The starting design is a nanobody (VHH) modelled against a DUF995 domain-containing protein from Octadecabacter, with its CDR3 lying across the target's strands and its CDR2 beside a helix. All structures and outcomes here come from computation, and none has been measured.

Target sequence: MFAKKFLNPLKAAPLAVVLSLGTPMFAENSSRARIPEGAVLADPTSLLRMFSGRTSDWGGGSAAFWAADGTFRAVNPSEQSLGYGTWFVTSASRMCYEGTWAWRQDFGVQTRDVDVCTRFMIDAEGQVWTTTEGMGGPWFPFFDDNINTGDFVSPGFEATASMLGMMRVPADG

Starting nanobody, numbered sequentially along the chain: QVQLVESGGGLVQVGGSLRLSCVVSGSDFSVFTAGWYRQAPGKRREMVADITRSGTAKYAGSVKGRFTISRDNAKKTSYLQMNNVKPEDTGVYYCRLQFPIQYWGQGTQVTVSS

Backbone model:
């Protein structure tokens, strides 16, 4: 009940006033301050195991499958879009994918080239950290609990490809 | 390159309101599904809301009716209006673009105090 409001009789200006500069959000989320001392670049073989033969669930119905042969397929059914191409891990602990994305527009199918790399480190407790920037960060904790063994993408990919009139999606075709 | 910058986080009282913004640079924002995710300490990062290129929104059950996602493609910005906030809304809120290319912002802290 509001009787507890009098715990702060008018000192306050509400916390909203008091905290105007008390905890700058930017400083707390600054890059290097968030990565534990002693973190090392993720071993490329371990990084490959994290993705190879597995599906990343990107949420909202979208997902990508990282095939063991170095190809990938991705789908977002709610946008009637799909992606395909190649993925790989580098000796510099990056996971990269390159390819083509296709989607429905009012007047037809559109495409765009994609080229994305992320870098990974692992701390002493086994927590994985990731960045799309250089070694100076910013670094963010990475959680792989939305990466699951198996291909959960290809059925939706094929259905989307059919809807787009792309019965065989070229990467090598 | 593509950058996503969140703003508008901070301390808010239970039952109050807060509006988060995510400004995107270095990309054609209009071709992406935009979204907001959040992470509380000790918990997994979870979806809060998505909005498609055409403006169709989806919400997590825990925020439906209280939060509203919107986008302004001309300003390359997505918004999360948070109304009637609860202590369980406390966490770091991340802006996301999620076409085949996934981009994440650095996060903005929201703290709901009683």
């Amino acid at each position: 009940m509001f009787a507890k409001k009098f715990l702060n009789p008018l000192k306050a200006a509400p916390l909203a006033v008091v905290l105007s500069l008390g905890t700058p959000m930017f400083a707390e989320n600054s890059s290097r301050a968030r990565i534990p001392e002693g973190a090392v670049l993720a071993d490329p073989t371990s990084l490959l195991r994290m993705f190879s033969g597995r599906t990343s669930d990107w949420g909202g119905g979208s997902a990508a499958f990282w095939a063991a042969d170095g190809t990938f397929r991705a789908v977002n059914p709610s946008e009637q879009s799909l992606g395909y191409g190649t993925w790989f891990v580098t000796s510099a602990s990056r996971m990269c994918y390159e390819g083509t994305w296709a989607w429905r527009q009012d007047f037809g199918v559109q495409t765009r080239d994609v080229d994305v790399c992320t870098r990974f480190m692992i701390d002493a407790e086994g927590q994985v950290w990731t960045t799309t920037e250089g070694m100076g960060g910013p670094w963010f904790p990475f959680f792989d609990d939305n990466i699951n063994t198996g291909d959960f993408v290809s059925p939706g990919f094929e259905a989307t490809a059919s809807m787009l009139g792309m019965m065989r999606v070229p990467a090598d075709g | 390159q593509v950058q996503l910058v969140e703003s508008g986080g901070g301390l808010v009282q239970v039952g109050g309101s807060l509006r988060l913004s995510c400004v995107v640079s270095g990309s054609d924002f209009s071709v992406f599904t935009a979204g907001w995710y959040r992470q509380a300490p000790g918990k997994r990062r979870e979806m809060v809301a998505d909005i498609t290129r055409s403006g169709t929104a989806k919400y997590a059950g825990s925020v439906k009716g209280r939060f509203t996602i919107s986008r302004d493609n001309a300003k390359k910005t997505s918004y999360l209006q948070m109304n009637n906030v609860k202590p369980e809304d406390t966490g770091v809120y991340y802006c996301r673009l999620q076409f085949p290319i996934q981009y994440w912002g650095q996060g903005t802290q929201v703290t709901v105090s009683s």

In CDR3, Phe99, Pro100 and Ile101 cover a hydrophobic patch formed by target Trp101, Trp103, Val114 and Val116, while binder Arg96 and Gln102 meet target Trp58. Target Glu79 anchors a polar site, accepting a hydrogen bond from binder Thr33 and forming a salt bridge with binder Arg53. Mutations are always in the binder, and each mutant is built on and compared with the template, the best design so far.

With p.Thr52Asn + p.Arg53Leu, predicted affinity falls. Both original CDR2 residues rest against target Glu79, and Arg53 also reaches target Trp103. The mutant cannot be placed reliably, but leucine has no charge to pair with glutamate, a plausible cost.

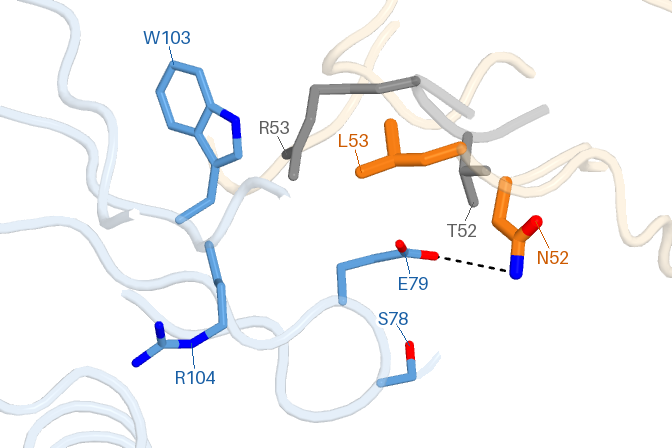
Mutations p.Thr52Asn + p.Arg53Leu near target Glu79 and Trp103, with old side chains gray, new ones orange and target residues blue. In every panel, a dashed line is a polar contact in that particular model; the text follows the consensus of the predictions, so the two can differ.

The CDR3 mutant p.Arg96His + p.Pro100Val + p.Gln102Phe underperforms in silico. In the template, Arg96 and Gln102 contact target Trp58, and Pro100 sits on target Trp101 and Val114. No dependable structure emerges to show which contact suffers.

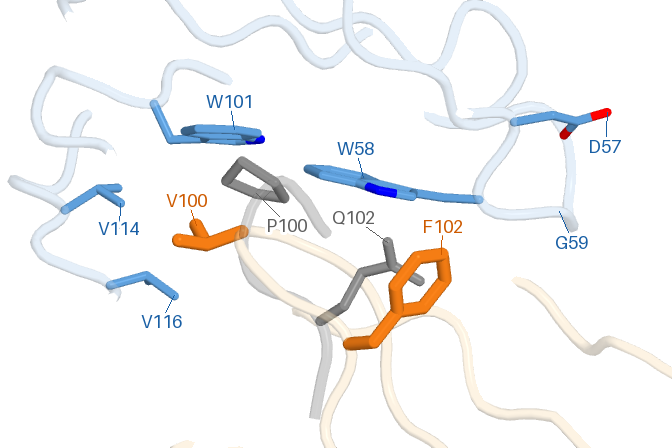
Mutations p.Pro100Val + p.Gln102Phe with target Trp58, Trp101, Val114 and Val116.

The pair p.Ser27Met + p.Phe99Tyr is disfavored by the calculation. Ser27 in CDR1 has no stable partner, whereas Phe99 lies against target Ser81, Trp101 and Trp103. A hydroxyl may be awkward to bury there, though the mutant's placement is too uncertain to tell.

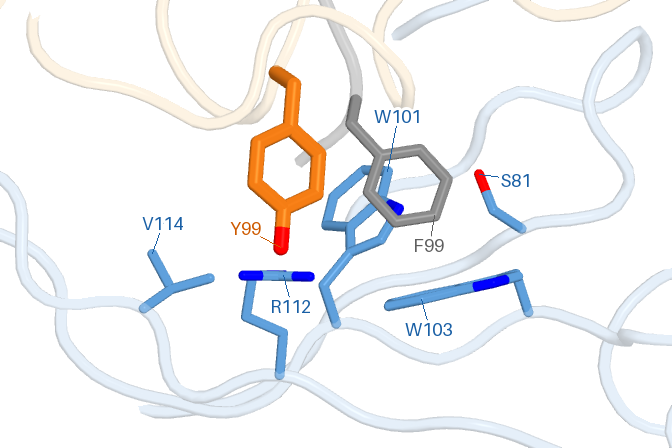
Mutation p.Phe99Tyr beside target Ser81, Trp101 and Trp103.

For p.Val31Ile + p.Asp50Tyr + p.Pro100Ala, predicted affinity is much higher, and this mutant becomes the template. Tyr50 in CDR2 packs against target Gly60, which aspartate only grazed; glycine leaves backbone exposed for a ring to cover. Ala100 keeps proline's packing and its backbone hydrogen bond to target Tyr97, while Ile31 in CDR1 touches target Trp103 more lightly than valine did. The nanobody shifts, bringing its Gln98 onto target Trp58 and Ser62 and giving up some packing elsewhere. No single mutation can take the credit.

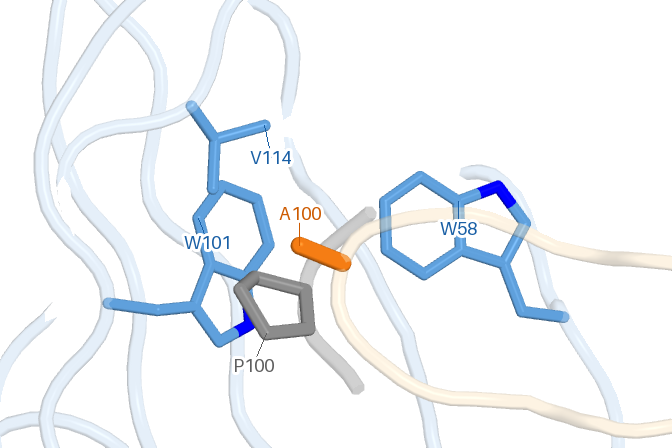
Mutation p.Pro100Ala among target Trp58, Trp101 and Val114.

Introducing p.Thr52Arg + p.Gln98Glu makes predicted affinity fall sharply. Arg52 stays on target Glu79 and adds a hydrogen bond to target Ser78. Glu98 hydrogen-bonds to target Ser62 but loses glutamine's packing there and on target Trp58. The new bonds may not repay the cost of stripping water from charged groups.

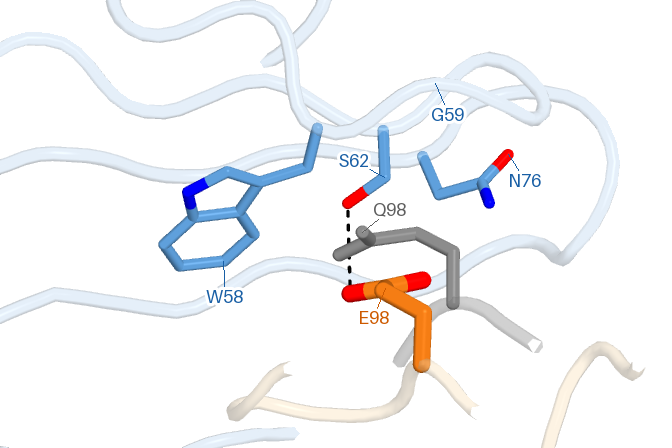
Mutation p.Gln98Glu next to target Trp58 and Ser62.

On its own, p.Ser54Tyr is expected to hurt considerably. This CDR2 serine has no lasting contact, while tyrosine leans on target Glu79 and hydrogen-bonds to the backbone of target Arg104. The nanobody also moves, but the added contacts do not explain the loss.

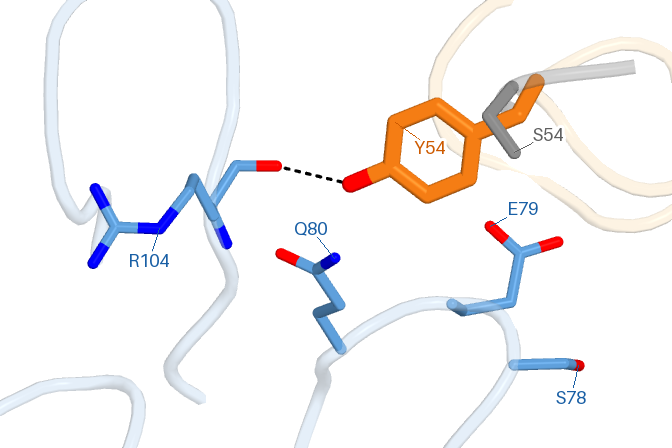
Mutation p.Ser54Tyr near target Glu79 and Arg104.

Predicted affinity is lower with p.Ile31Phe + p.Arg96Asn. Phe31 makes fuller contact with target Trp103, but Asn96 only brushes target Trp58 and loses arginine's hydrogen bond to its backbone. Asparagine is probably too short. In the shifted complex, binder framework packing on target Phe140 and Phe143 also disappears.

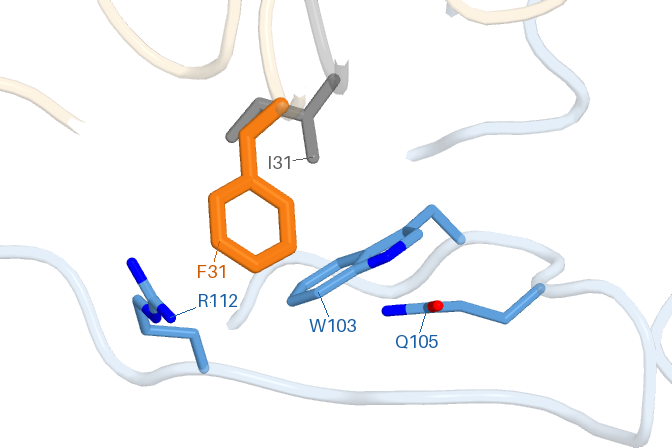
Mutation p.Ile31Phe with target Trp103, Gln105 and Arg112.

The combination p.Tyr50Thr + p.Thr52Gln + p.Tyr103Thr is strongly disfavored by the calculation. It removes the ring over target Gly60 and alters a neighbor of target Glu79; binder Tyr103 has no regular target contact to lose. The missing ring is a reasonable suspect, but there is no trustworthy pose to check.

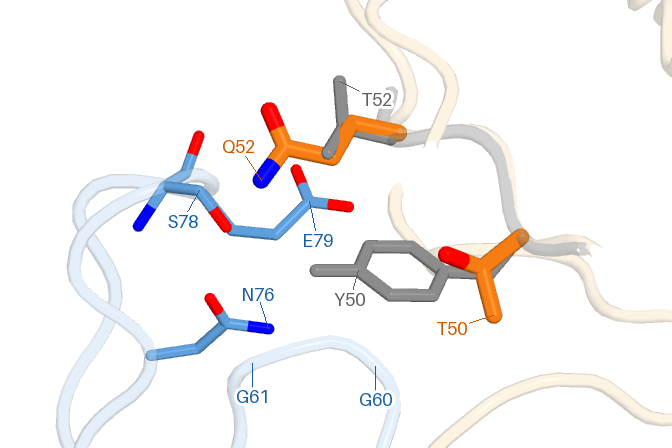
Mutations p.Tyr50Thr + p.Thr52Gln, overlaid on the template's pose, near target Gly60, Ser78 and Glu79.

The mutant p.Tyr50Asp + p.Gln98Gly underperforms badly in silico. The restored aspartate now touches target Gly59 and Gly60 and hydrogen-bonds to the latter's backbone, but Gly98 abandons target Trp58 and Ser62. Lost packing and a more flexible CDR3 could both contribute.

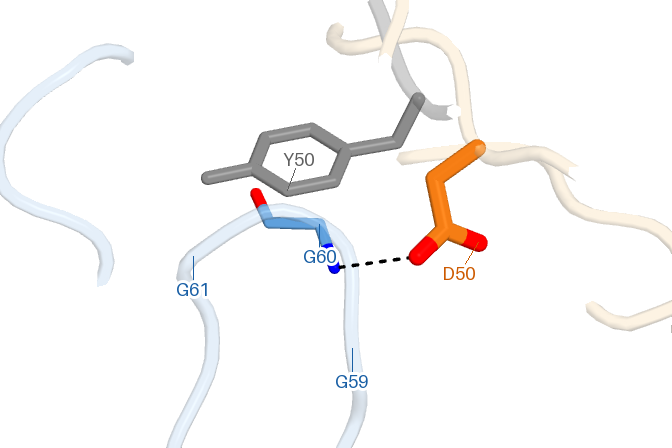
Mutation p.Tyr50Asp beside target Gly59, Gly60 and Gly61.

With p.Ala34Val, predicted affinity is much lower. Neither residue at this CDR1 position makes steady contact with the target, yet the pose changes. The effect is presumably indirect, perhaps from a branched side chain crowding the nanobody's interior.

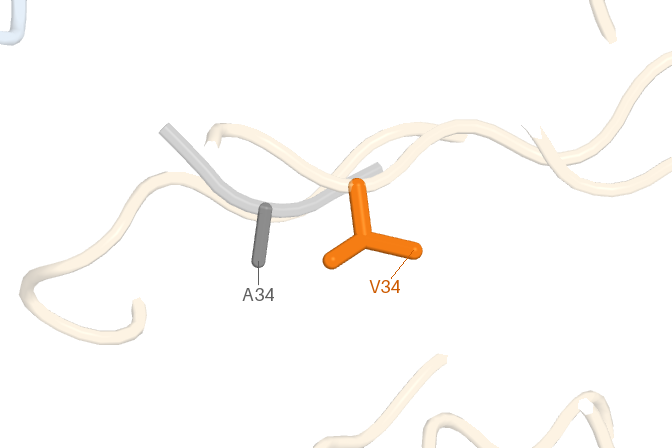
Mutation p.Ala34Val, with no target residue close enough to draw.

Also in CDR1, p.Asp28Leu is expected to hurt greatly. The template's Asp28 forms a salt bridge with target Arg112, which leucine cannot supply, and the mutant finds no convincing placement. Because this mutation stands alone, it suggests that the charge pair matters.

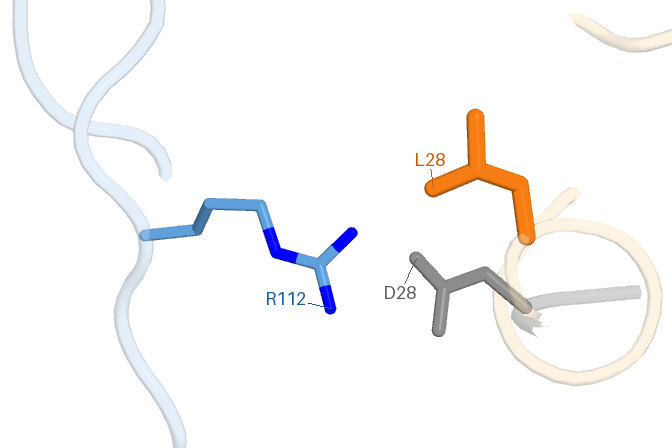
Mutation p.Asp28Leu, overlaid on the template's pose, with target Arg112.

Predicted affinity falls with p.Ala100Leu. Leucine retains alanine's contacts and also reaches target Trp58, Phe72 and Gly83. However, binder Gln98 leaves target Trp58 and Ser62, and binder Ile101 trades target Val116 for other partners. The larger side chain seems to fit at its neighbors' expense.

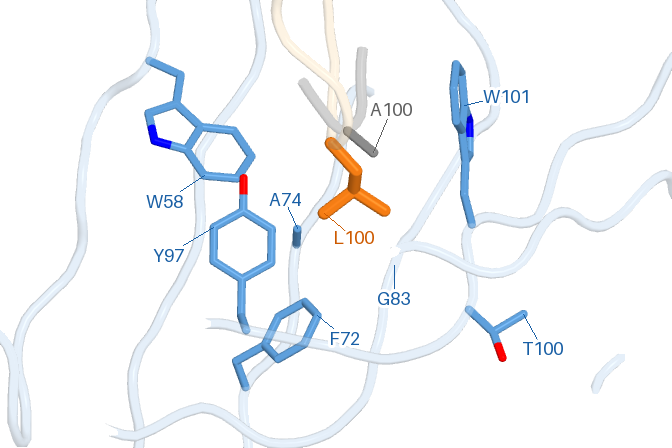
Mutation p.Ala100Leu among target Trp58, Phe72, Gly83 and Trp101.

The mutation p.Arg96Lys is favored by the calculation and joins the template. Lysine preserves the hydrogen bond to the backbone of target Trp58, while the pose adjusts and binder Trp104 leaves target Phe140. Taken with the histidine and asparagine mutants, this suggests that a long, positive donor suits the site. The contacts do not reveal why lysine surpasses arginine.

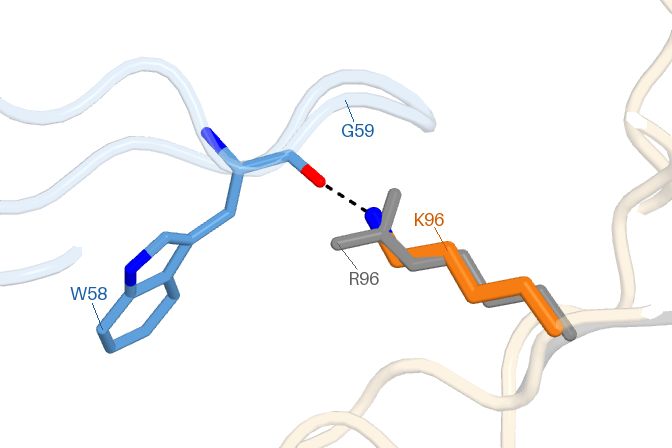
Mutation p.Arg96Lys next to target Trp58 and Gly59.

For p.Tyr50Arg + p.Arg53His + p.Gln102Glu, predicted affinity falls steeply. The replaced residues engage target Gly60, Glu79 and Trp58, respectively. Histidine, shorter and mostly neutral, is unlikely to reproduce the salt bridge of Arg53 or its hydrogen bond to the backbone of target Arg104. With the pose unresolved, the other mutations may be equally responsible.

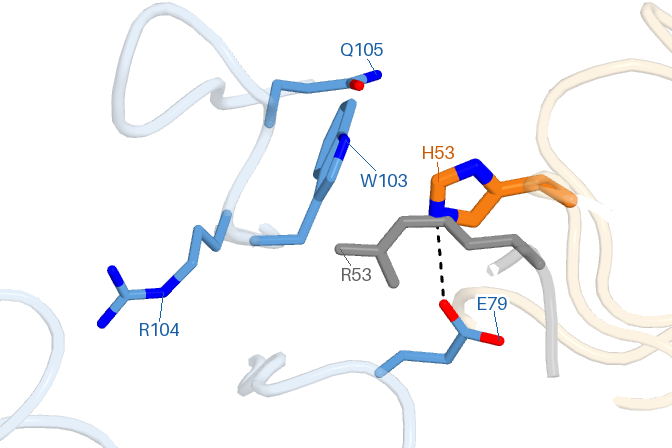
Mutation p.Arg53His near target Glu79, Trp103 and Arg104.

The pair p.Thr52Leu + p.Gln98Val outperforms the template in silico, and both mutations are carried forward. Leu52 rests on target Ser78 and Glu79, as threonine did. Val98 keeps target Trp58 but releases Ser62, and binder Arg53 slips off target Trp103. Nonpolar side chains may be cheaper to bury at these positions, though their separate effects are unknown.

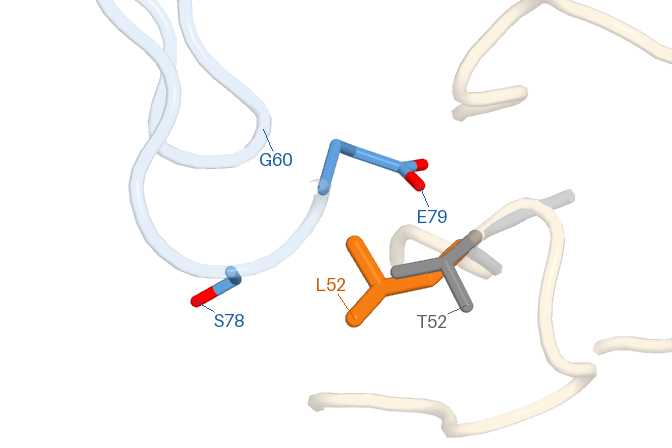
Mutation p.Thr52Leu with target Gly60, Ser78 and Glu79.

After p.Ile31Ala, predicted affinity is essentially unchanged, so the template keeps isoleucine. Ile31 only skims target Arg112 and alanine makes no persistent contact, which suggests that this side chain contributes little here.

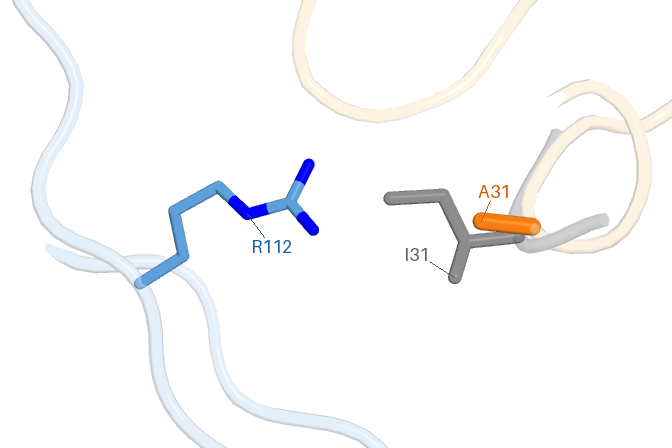
Mutation p.Ile31Ala beside target Arg112.

Together, p.Thr33Ser + p.Arg53Ser + p.Ala100Gly are heavily disfavored by the calculation. Ser33 loses threonine's hydrogen bond to target Glu79, and Ser53 still hydrogen-bonds to that glutamate but cannot form the salt bridge. Gly100 retains the backbone bond to target Tyr97 while losing the packing on target Trp101 and Val114. Both the polar site and the hydrophobic patch appear to suffer.

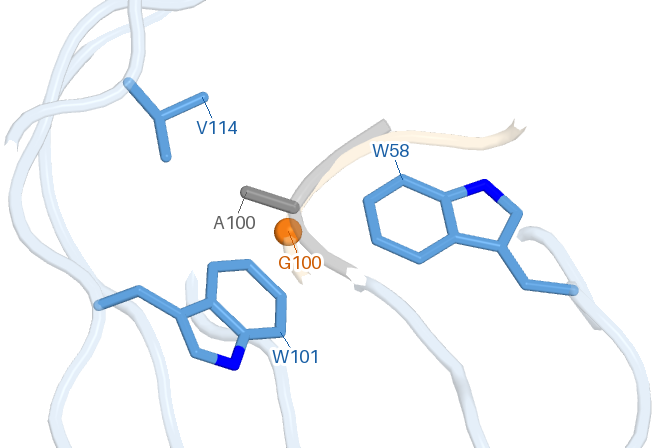
Mutation p.Ala100Gly among target Trp58, Trp101 and Val114.

With p.Tyr50His + p.Phe99Leu, predicted affinity is far lower. In the template, Tyr50 covers target Gly60 and Phe99 meets target Trp101 and Trp103. Smaller replacements may cover these surfaces poorly, although no reliable model of the complex confirms it.

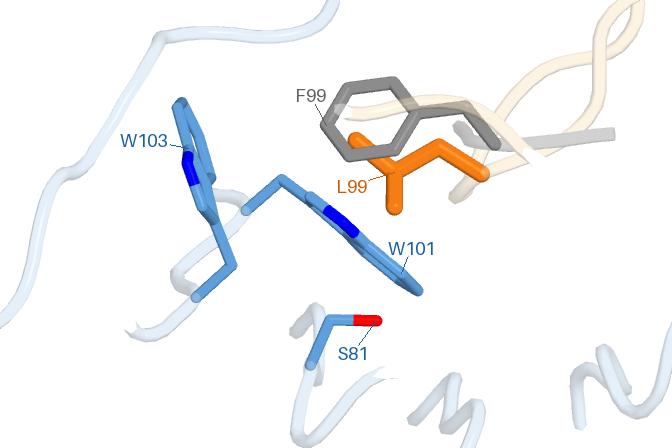
Mutation p.Phe99Leu near target Ser81, Trp101 and Trp103.

The best design overall carries p.Val31Ile + p.Asp50Tyr + p.Thr52Leu + p.Arg96Lys + p.Gln98Val + p.Pro100Ala. Its predicted affinity is much higher than that of the starting design, and its interface is modelled with confidence.

Final sequence: QVQLVESGGGLVQVGGSLRLSCVVSGSDFSIFTAGWYRQAPGKRREMVAYILRSGTAKYAGSVKGRFTISRDNAKKTSYLQMNNVKPEDTGVYYCKLVFAIQYWGQGTQVTVSS

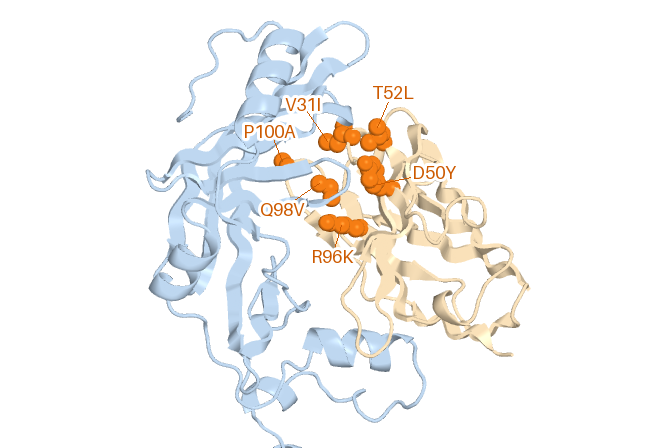
The whole final complex, with the target pale blue, the binder pale orange and side chains that differ from the start as orange spheres.

Against this target, the predictions favor a CDR3 that lays nonpolar side chains on the strands: Val98 on target Trp58, Phe99 on target Trp101 and Trp103, and Ile101 on target Val116. Binder position 100 does best with a small residue, alanine, that still packs while its backbone bonds to target Tyr97. Position 96 favors lysine as a donor to the backbone of target Trp58, whose other partner is binder Gln102.

Around that core, the predictions favor binder Arg53 and Thr33 at target Glu79, and binder Asp28 opposite target Arg112. Tyr50 over target Gly60 and Leu52 against the target's helix also belong to the favored set, although, like Val98, they are tested only in combination. Position 31 tolerates either isoleucine or alanine.

The calculations argue against removing those salt bridges, replacing the rings of binder Tyr50 and Phe99, or adding bulk at binder positions 34, 54 and 100. Extra contacts alone are a poor guide, since several mutants gain them while predicted affinity falls.